# An antibody Fv against a bacterial JAB domain-containing protein

The surface this antibody covers on its target, a bacterial JAB domain-containing protein, consists of a helix and the loops and strands beside it. It mixes nonpolar side chains with basic residues and exposed backbone.

Target sequence: MKLSKKIKDAIIKHRDACLPRECCGLIVGSMYVPCDNIASEGFELCPKSYVQAARQGAIRAVVHSHPDGDCMPSDMDRAQMRLHGVPWVIVGQNGDFGVYGAGGEND

Starting Fv: VH: EVQLVQSGAEVKKPGSSVKVSCKASGYTFTRSLIHWVRQAPGQGLEWIGEIIPLFDAANYNQKFKDRATLTVDKSTSTAYMELSSLRSEDTAVYYCAREDFYDEDGTGMDIWGQGTLVTVSS VL: DIQMTQSPSSVSASVGDRVTITCKASQGINNLFAWYQQKPGKSPKLLIYAAGNLQSGVPSRFSDSGSGTDFTLTISSLQPEDFATYFCQQSNGDTLTFGGGTKVEIK

Folding the sequences together gives this model.
């Protein structure tokens, strides 16, 4: 999966607006759609945000940020990647992006 | 083939609870949303809520928020709807239905369970 | 909640007739709606979703039109197997709501 400049810019904008908390959202069709993070630490997608975003088109990827770290997945992230069955995108502190496959394997 | 198979009919007394199961097969359970919809005799369709199996998280129709609980068991690909403090007006057929958010063409509630009749009587 | 006002409540028609069913939403729903068919004793069956997308296996005699708040389902040439109740449904609001249903009876 390749990220367009438009999608990358939208993700970074959302990460910056959510600092110091993690941002999360979905890539839906060809767009990034921000979702609400309802966790105080880490991230937890708001169910209403998730459904509203997913109704705008087909879910292509799940996105979250690591505002204090790199774009590498944690053990918990890898477990979630295996359950989701779609690509994952992580944006790190420095604006680097990691794109990971549906099975949790490196892309 | 994609199927949703629900538990059998139930007869309940007012004030009790009912828990209806909905077992999914033929697709990746975590790739969909499960809706719960009911239909009282001779009436239309009423949405109770939806559960996102991937996150084990639910959205409720405000009318049912205090009495309905939606859960999933990912290991058995089964969704559950529990309705408490039952009244006679809760007598209805209860349906589960899936919506696939990952299909490129989009979907509505494209697969429905066979329905579970819940009768609430003294 | 978004109210869906469906009319007529019933219609008697002959095989070969054109049948139209209307739904009016209490506010705009952005083409986030669907049409369902329900035969006696059976679960609802999806006909049309996301405004104009015919579900696989549904005959081409079924079509819909409309936008904003006013939506119409058309059966261009009624067949004996179309005897059923039809429901519209919106998914734009936080609560999904259905129309009251239209019973189509073969004269």

All structures and binding effects here are model predictions, and experiments might show something different. Numbering is sequential along each chain, not by an antibody scheme. Antibody residues carry VH or VL, and the others belong to the target. Each candidate is compared with the parent sequence, the best design up to that point.

## 1. VH Ala58 and Tyr102

The first candidate changes VH alanine 58 to serine and VH tyrosine 102 to alanine. The alanine grazes target Pro47, while the tyrosine hydrogen-bonds to Tyr50 and rests against Ile59 and Val86. It scores far below the parent sequence, and the model cannot place it reliably. Losing the ring is a plausible cause, though the mutations are not separated.

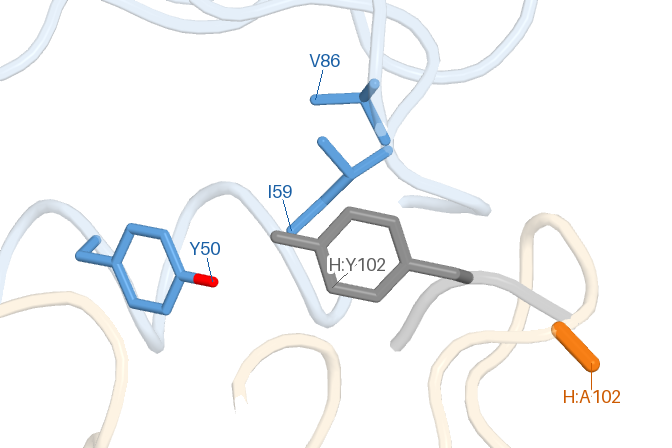
VH tyrosine 102 to alanine, laid onto the parent pose, with the old side chain gray, the new one orange and target Tyr50, Ile59 and Val86 blue. The close-ups each come from a single predicted structure, whose polar contacts are dashed; a bond that most other predictions lack is treated as absent in the text.

## 2. VH Glu99 and VL Ser91

VH glutamate 99 to arginine comes with VL serine 91 to lysine. Both original residues meet target Arg55, the glutamate through a salt bridge. The pair is expected to reduce affinity. No dependable pose emerges, but added positive charges beside an arginine probably repel it.

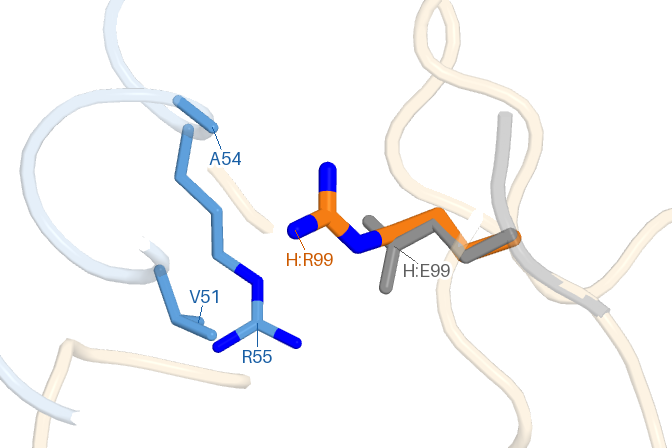
VH glutamate 99 to arginine, laid onto the parent pose near target Val51, Ala54 and Arg55.

## 3. VH Arg31 and Asp105

Next come VH arginine 31 to lysine and VH aspartate 105 to lysine. The arginine hydrogen-bonds to the backbone of target Gly85, and the aspartate has no lasting partner. The candidate scores about level with the parent sequence, which stays. The lysines lie against Gly85 and Gly57 respectively, suggesting that the lost hydrogen bond is minor or compensated.

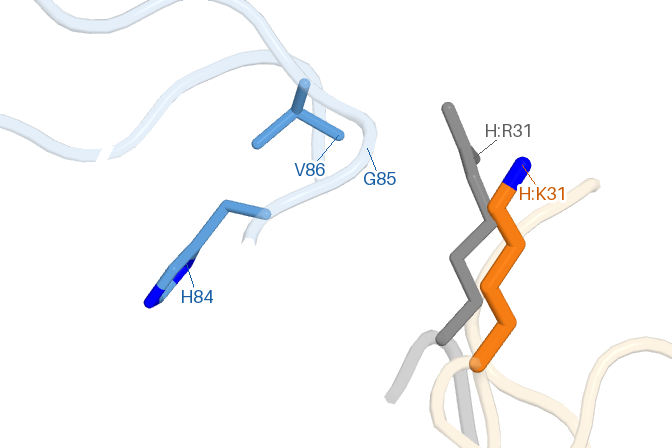
VH arginine 31 to lysine, with target His84, Gly85 and Val86.

## 4. VH Leu54 and VL Ser91

VH leucine 54 to phenylalanine enlarges a residue touching target Leu83 and His84, and VL serine 91 to aspartate adds charge beside Arg55. By the model, this candidate is much less likely to bind, and its placement is uncertain. The ring may crowd its site, or burying the carboxylate may cost more than pairing with arginine repays.

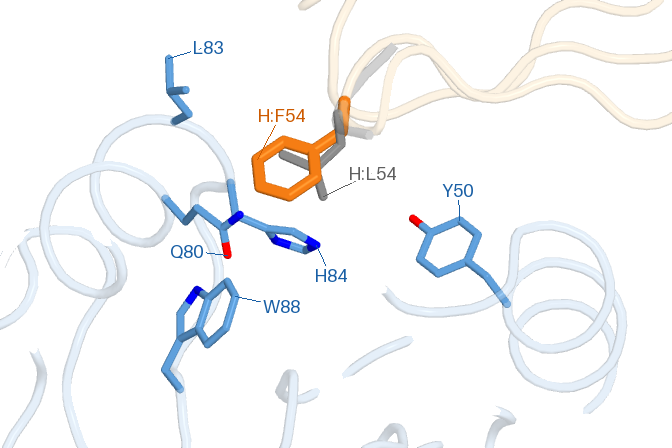
VH leucine 54 to phenylalanine, with target Tyr50, Gln80, Leu83, His84 and Trp88.

## 5. VH Thr30 and VL Ser91

The mutations are VH threonine 30 to serine and VL serine 91 to threonine, at positions that skim target Leu83 and contact Arg55, respectively. Predicted binding is essentially unchanged, so neither is kept. VH Ser30 hydrogen-bonds to the His84 backbone, and the VL Thr91 backbone bonds to Arg55. Such bonds may merely replace those made with water.

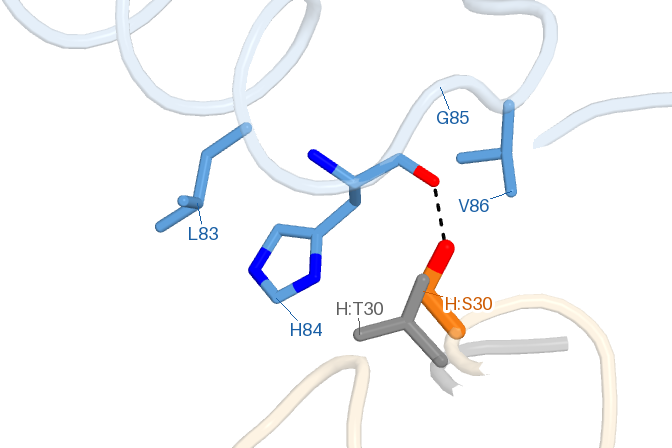
VH threonine 30 to serine, with target Leu83, His84, Gly85 and Val86.

## 6. VH Glu99, VH Phe101 and VL Asp94

This candidate combines VH glutamate 99 to alanine, VH phenylalanine 101 to tyrosine and VL aspartate 94 to proline. The glutamate pairs with target Arg55, the phenylalanine covers the helix face and Ile59, and the aspartate engages Lys48 and Gln52. It scores below the parent sequence, without a reliable pose. Removing the salt bridges could explain this, though the added hydroxyl may contribute.

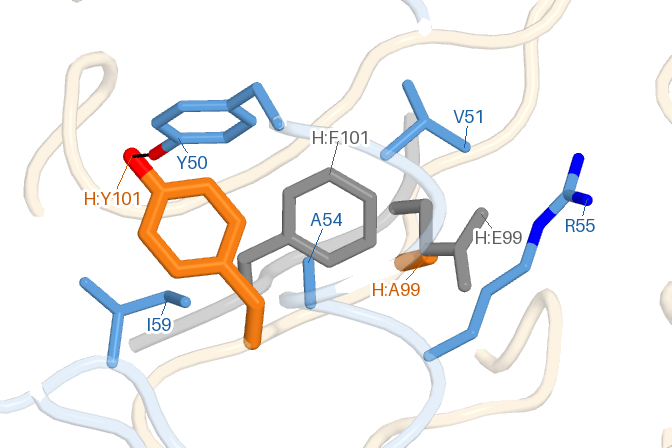
VH phenylalanine 101 to tyrosine and glutamate 99 to alanine, with target Tyr50, Val51, Ala54, Arg55 and Ile59.

## 7. VH Leu33 and Ile52

VH leucine 33 to tyrosine accompanies VH isoleucine 52 to leucine. Both old side chains touch target Val51, and the isoleucine also reaches Pro47 and Tyr50. A large drop in affinity is expected. The model finds no convincing arrangement, perhaps because tyrosine is too bulky against the helix.

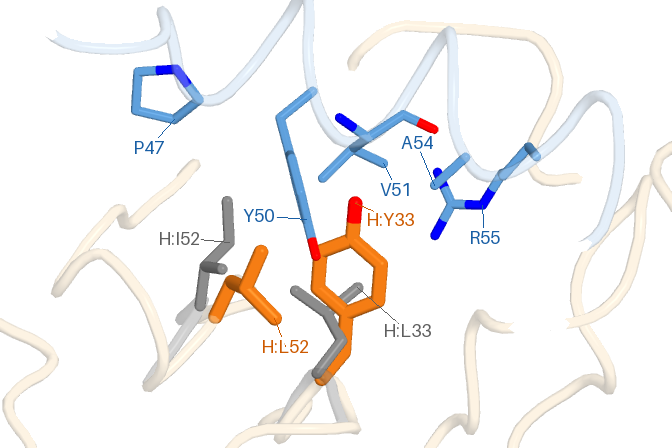
VH isoleucine 52 to leucine and leucine 33 to tyrosine, laid onto the parent pose near target Pro47, Tyr50 and Val51.

## 8. VH Thr107 and VL Ser91

VH threonine 107 to arginine alters a residue with no stable contact, while VL serine 91 to threonine returns beside target Arg55. The candidate scores above the parent sequence and replaces it. VH Arg107 only brushes the stretch from Ala54 to Ala58, VL Leu96 meets Arg55, and VH Asn59 loses its bonds to the Pro47 and Lys48 backbone. These contacts do not clearly explain the gain.

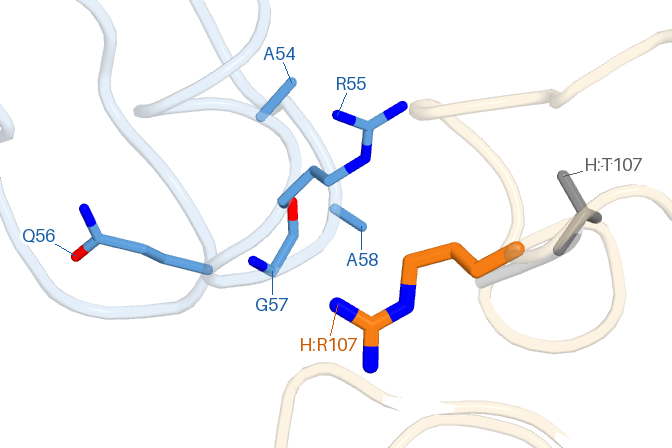
VH threonine 107 to arginine, with target Ala54 through Ala58.

## 9. VH Ile52, Phe101 and Tyr102

VH isoleucine 52 to leucine now joins VH phenylalanine 101 to proline and VH tyrosine 102 to glutamine. The old residues together cover target Pro47, Tyr50, Val51, Ala54, Arg55, Ile59 and Val86. By the model, the candidate is more likely to bind, and all three mutations carry forward.

The antibody shifts. VH Pro101 sits against Gly57, VH Gln102 has no steady partner, and VH Glu99 loses its salt bridge. Meanwhile VH Leu52 and VH Leu33 reach Ala54, and VH Phe55 reaches Ile59. Other loops apparently take over the nonpolar surface vacated by the CDR-H3 rings.

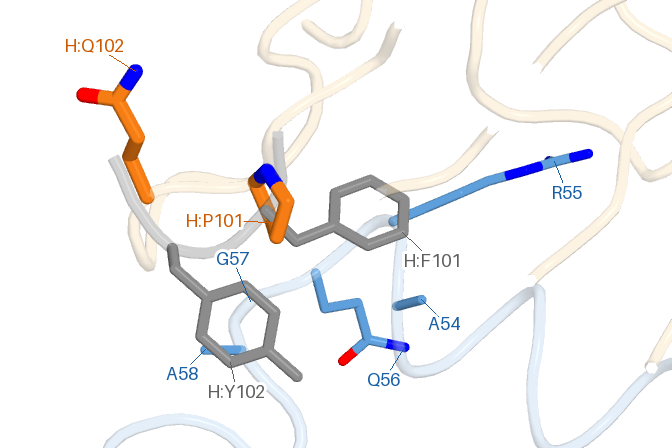
VH phenylalanine 101 to proline and tyrosine 102 to glutamine near target Ala54 through Ala58, with the old binder laid onto the new pose.

## 10. VH Pro101 and Asp105

VH proline 101 to phenylalanine and VH aspartate 105 to lysine replace residues touching target Gly57 and Gln56, respectively. The result scores far below the parent sequence. The pose moves again: the ring regains Val51 and Ala54, VH Leu33 leaves Ala54 and Arg55, and the lysine finds no partner. The ring may compete with that leucine, although the charge reversal could also matter.

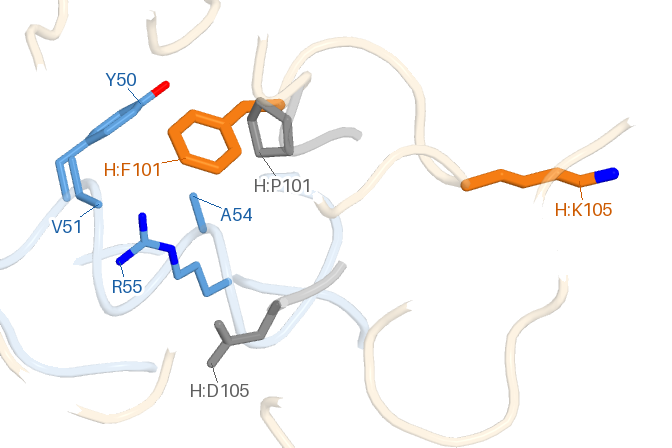
VH proline 101 to phenylalanine and aspartate 105 to lysine, with target Tyr50, Val51, Ala54 and Arg55 and the old binder laid onto the new pose.

## 11. VH Glu50 and Leu54

Here VH glutamate 50 to tyrosine is paired with VH leucine 54 to serine. The glutamate touches target Val51 and forms a salt bridge with Arg55, and the leucine contacts Val86. Predicted affinity falls sharply, and no pose is trustworthy. Losing charge pairing, nonpolar contact or both is the likely cause.

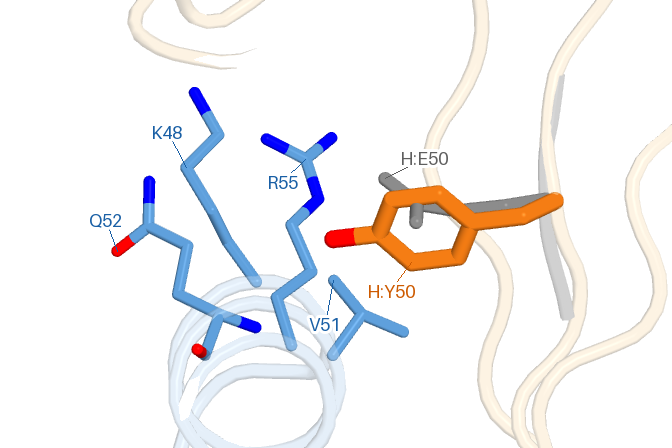
VH glutamate 50 to tyrosine, laid onto the parent pose near target Lys48, Val51, Gln52 and Arg55.

## 12. VH Phe55 and VL Asp94

VH phenylalanine 55 to tyrosine modifies a ring nestled among target Tyr50, Ile59, Val62, His84 and Val86. VL aspartate 94 to histidine replaces a partner of Lys48, Gln52 and Arg55. The model rates binding much less likely. The antibody relocates, putting the tyrosine at Val33 and Ser49 and the histidine at Lys6. A hydroxyl may suit the largely nonpolar pocket poorly, and histidine cannot supply the lost negative charge.

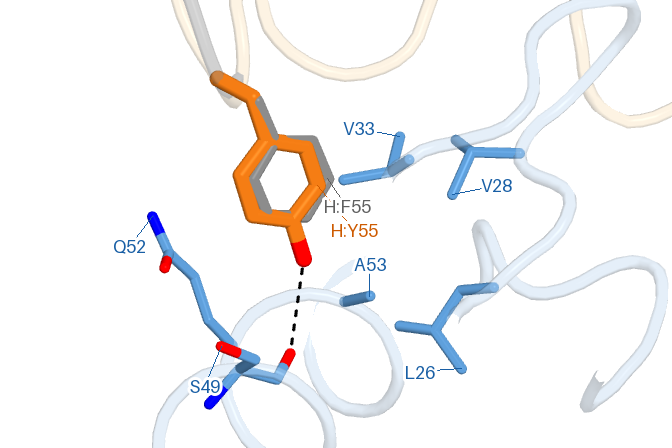
VH phenylalanine 55 to tyrosine near target Leu26, Val28, Val33 and Ser49, with the old binder laid onto the new pose.

## 13. VH Glu99 and Asp100

The mutations are VH glutamate 99 to threonine and VH aspartate 100 to glycine. The glutamate now only grazes target Arg55, and the aspartate has no consistent contact. Together they are expected to enhance affinity, and both enter the parent sequence. The threonine rests against Arg55, the glycine skims Gly57 and Ala58, and VH Arg31 gains a backbone-to-backbone hydrogen bond with Ile59. Shedding poorly paired charges may let the loop settle.

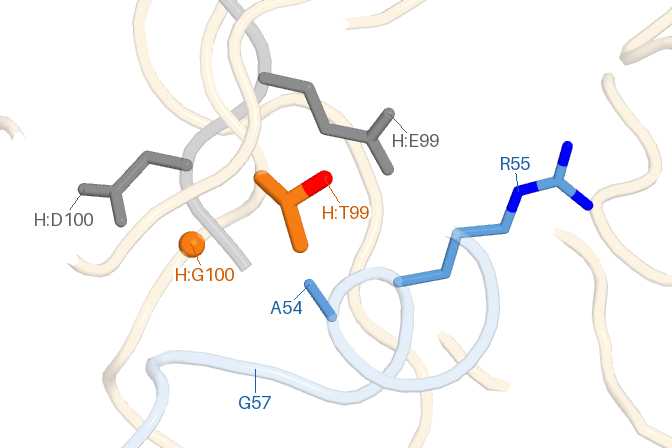
VH glutamate 99 to threonine and aspartate 100 to glycine, with target Ala54, Arg55 and Gly57.

## 14. VH Asp105 and VL Gly93

VH aspartate 105 to lysine appears with VL glycine 93 to threonine. The aspartate brushes target Gln56, and the glycine backbone hydrogen-bonds to Arg55. This candidate scores below the parent sequence. The backbone bond survives, the lysine stays unengaged, and VH Asn59 leaves Val51, none of which clearly accounts for the decline.

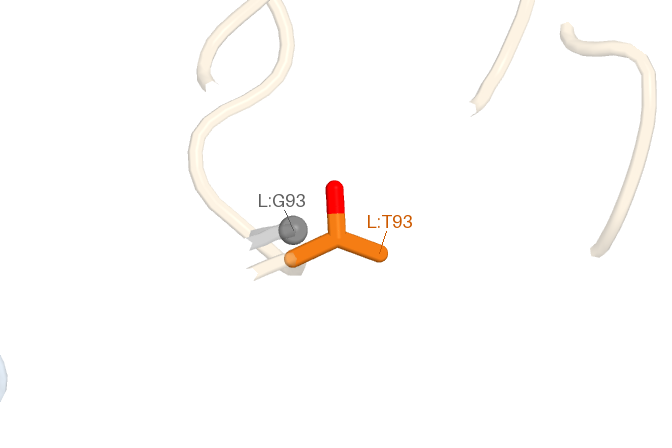
VL glycine 93 to threonine, with no target residue close enough to draw.

## 15. VH Arg31 and Leu33

VH arginine 31 to valine changes the backbone partner of target Ile59. VH leucine 33 to aspartate changes a side chain covering Val51, Ala54 and Arg55. Affinity is expected to drop greatly. The valine preserves the backbone bond, whereas the aspartate retains only Ala54, suggesting that a short, charged group fits this nonpolar patch badly.

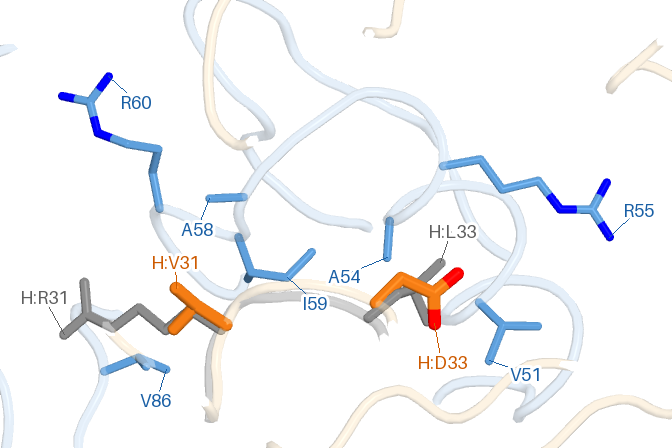
VH arginine 31 to valine and leucine 33 to aspartate, with target Val51, Ala54, Arg55, Ala58 and Ile59.

## 16. VH Ala57 and VL Leu32

VH alanine 57 to leucine extends a residue touching target Pro47, and VL leucine 32 to tyrosine changes one without a steady contact. The candidate is more likely to bind, by the model, and becomes the parent sequence. VH Leu57 spans Leu45, Pro47 and Tyr50, while the new tyrosine remains unengaged. Added nonpolar burial is a reasonable explanation, though an indirect VL effect is possible.

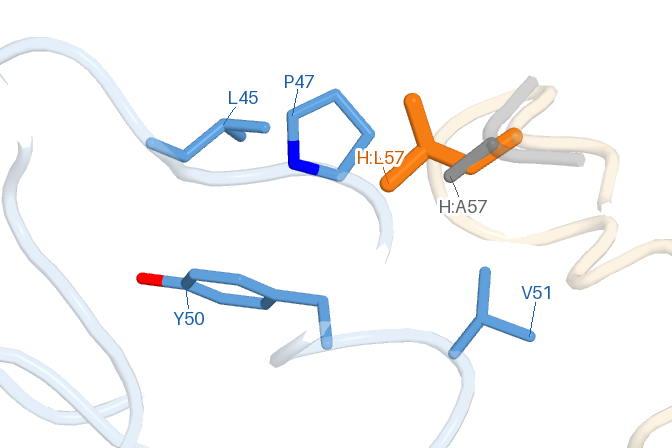
VH alanine 57 to leucine, with target Leu45, Pro47, Tyr50 and Val51.

## 17. VH Leu33 and Asp103

VH leucine 33 to asparagine comes with VH aspartate 103 to arginine. The leucine covers target Val51, Ala54 and Arg55, and the aspartate touches Gly29 and hydrogen-bonds to Ser30. The pair scores far below the parent sequence. The asparagine keeps Ala54 and bonds to the Val51 backbone, while the arginine only grazes Ser30. The new bond probably cannot repay the contacts lost at both sites.

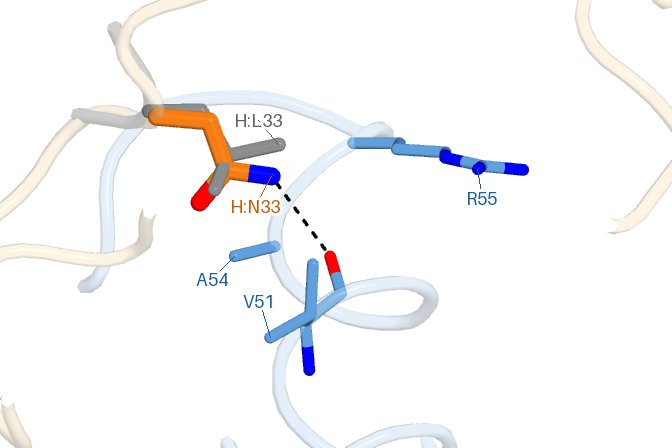
VH leucine 33 to asparagine, with target Val51, Ala54 and Arg55.

## The resulting design

Candidate 16 is the overall best, scoring far above the start with a confidently predicted interface. It carries VH Leu52, Leu57, Thr99, Gly100, Pro101, Gln102 and Arg107, along with VL Tyr32 and Thr91.

Final Fv: VH: EVQLVQSGAEVKKPGSSVKVSCKASGYTFTRSLIHWVRQAPGQGLEWIGEILPLFDLANYNQKFKDRATLTVDKSTSTAYMELSSLRSEDTAVYYCARTGPQDEDGRGMDIWGQGTLVTVSS VL: DIQMTQSPSSVSASVGDRVTITCKASQGINNYFAWYQQKPGKSPKLLIYAAGNLQSGVPSRFSDSGSGTDFTLTISSLQPEDFATYFCQQTNGDTLTFGGGTKVEIK

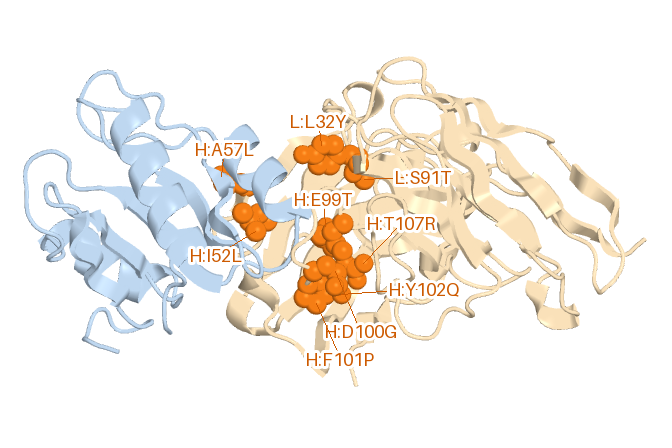
The final complex, with the target pale blue, the binder pale orange and side chains that differ from the start as orange spheres.

## What this target wants from a binder

The predictions favor nonpolar cover over the target helix and its neighboring pocket. Leucines at VH 33, 52, 54 and 57 and phenylalanine at VH 55 together cover Leu45, Pro47, Tyr50, Val51, Ala54, Ile59, Val62, His84 and Val86.

They also favor acids where a partner is within reach: VH Glu50 for Arg55, VL Asp94 for Lys48 and Gln52, and VH Asp103 for Ser30. VH Thr99 and VL Leu96 flank Arg55, which also bonds to the backbone of VL 91, 93 and 94. The backbone of VH 31 pairs with Ile59.

Because every candidate combines mutations, the warnings are inferences. The predictions disfavor polar or bulky replacements at VH 33, charges at VL 91, and loss of the paired acids. The preference in CDR-H3 seems to depend on pose: its aromatic rings cover the target at the start, but restoring the one at VH 101 looks unfavorable once other loops occupy that surface.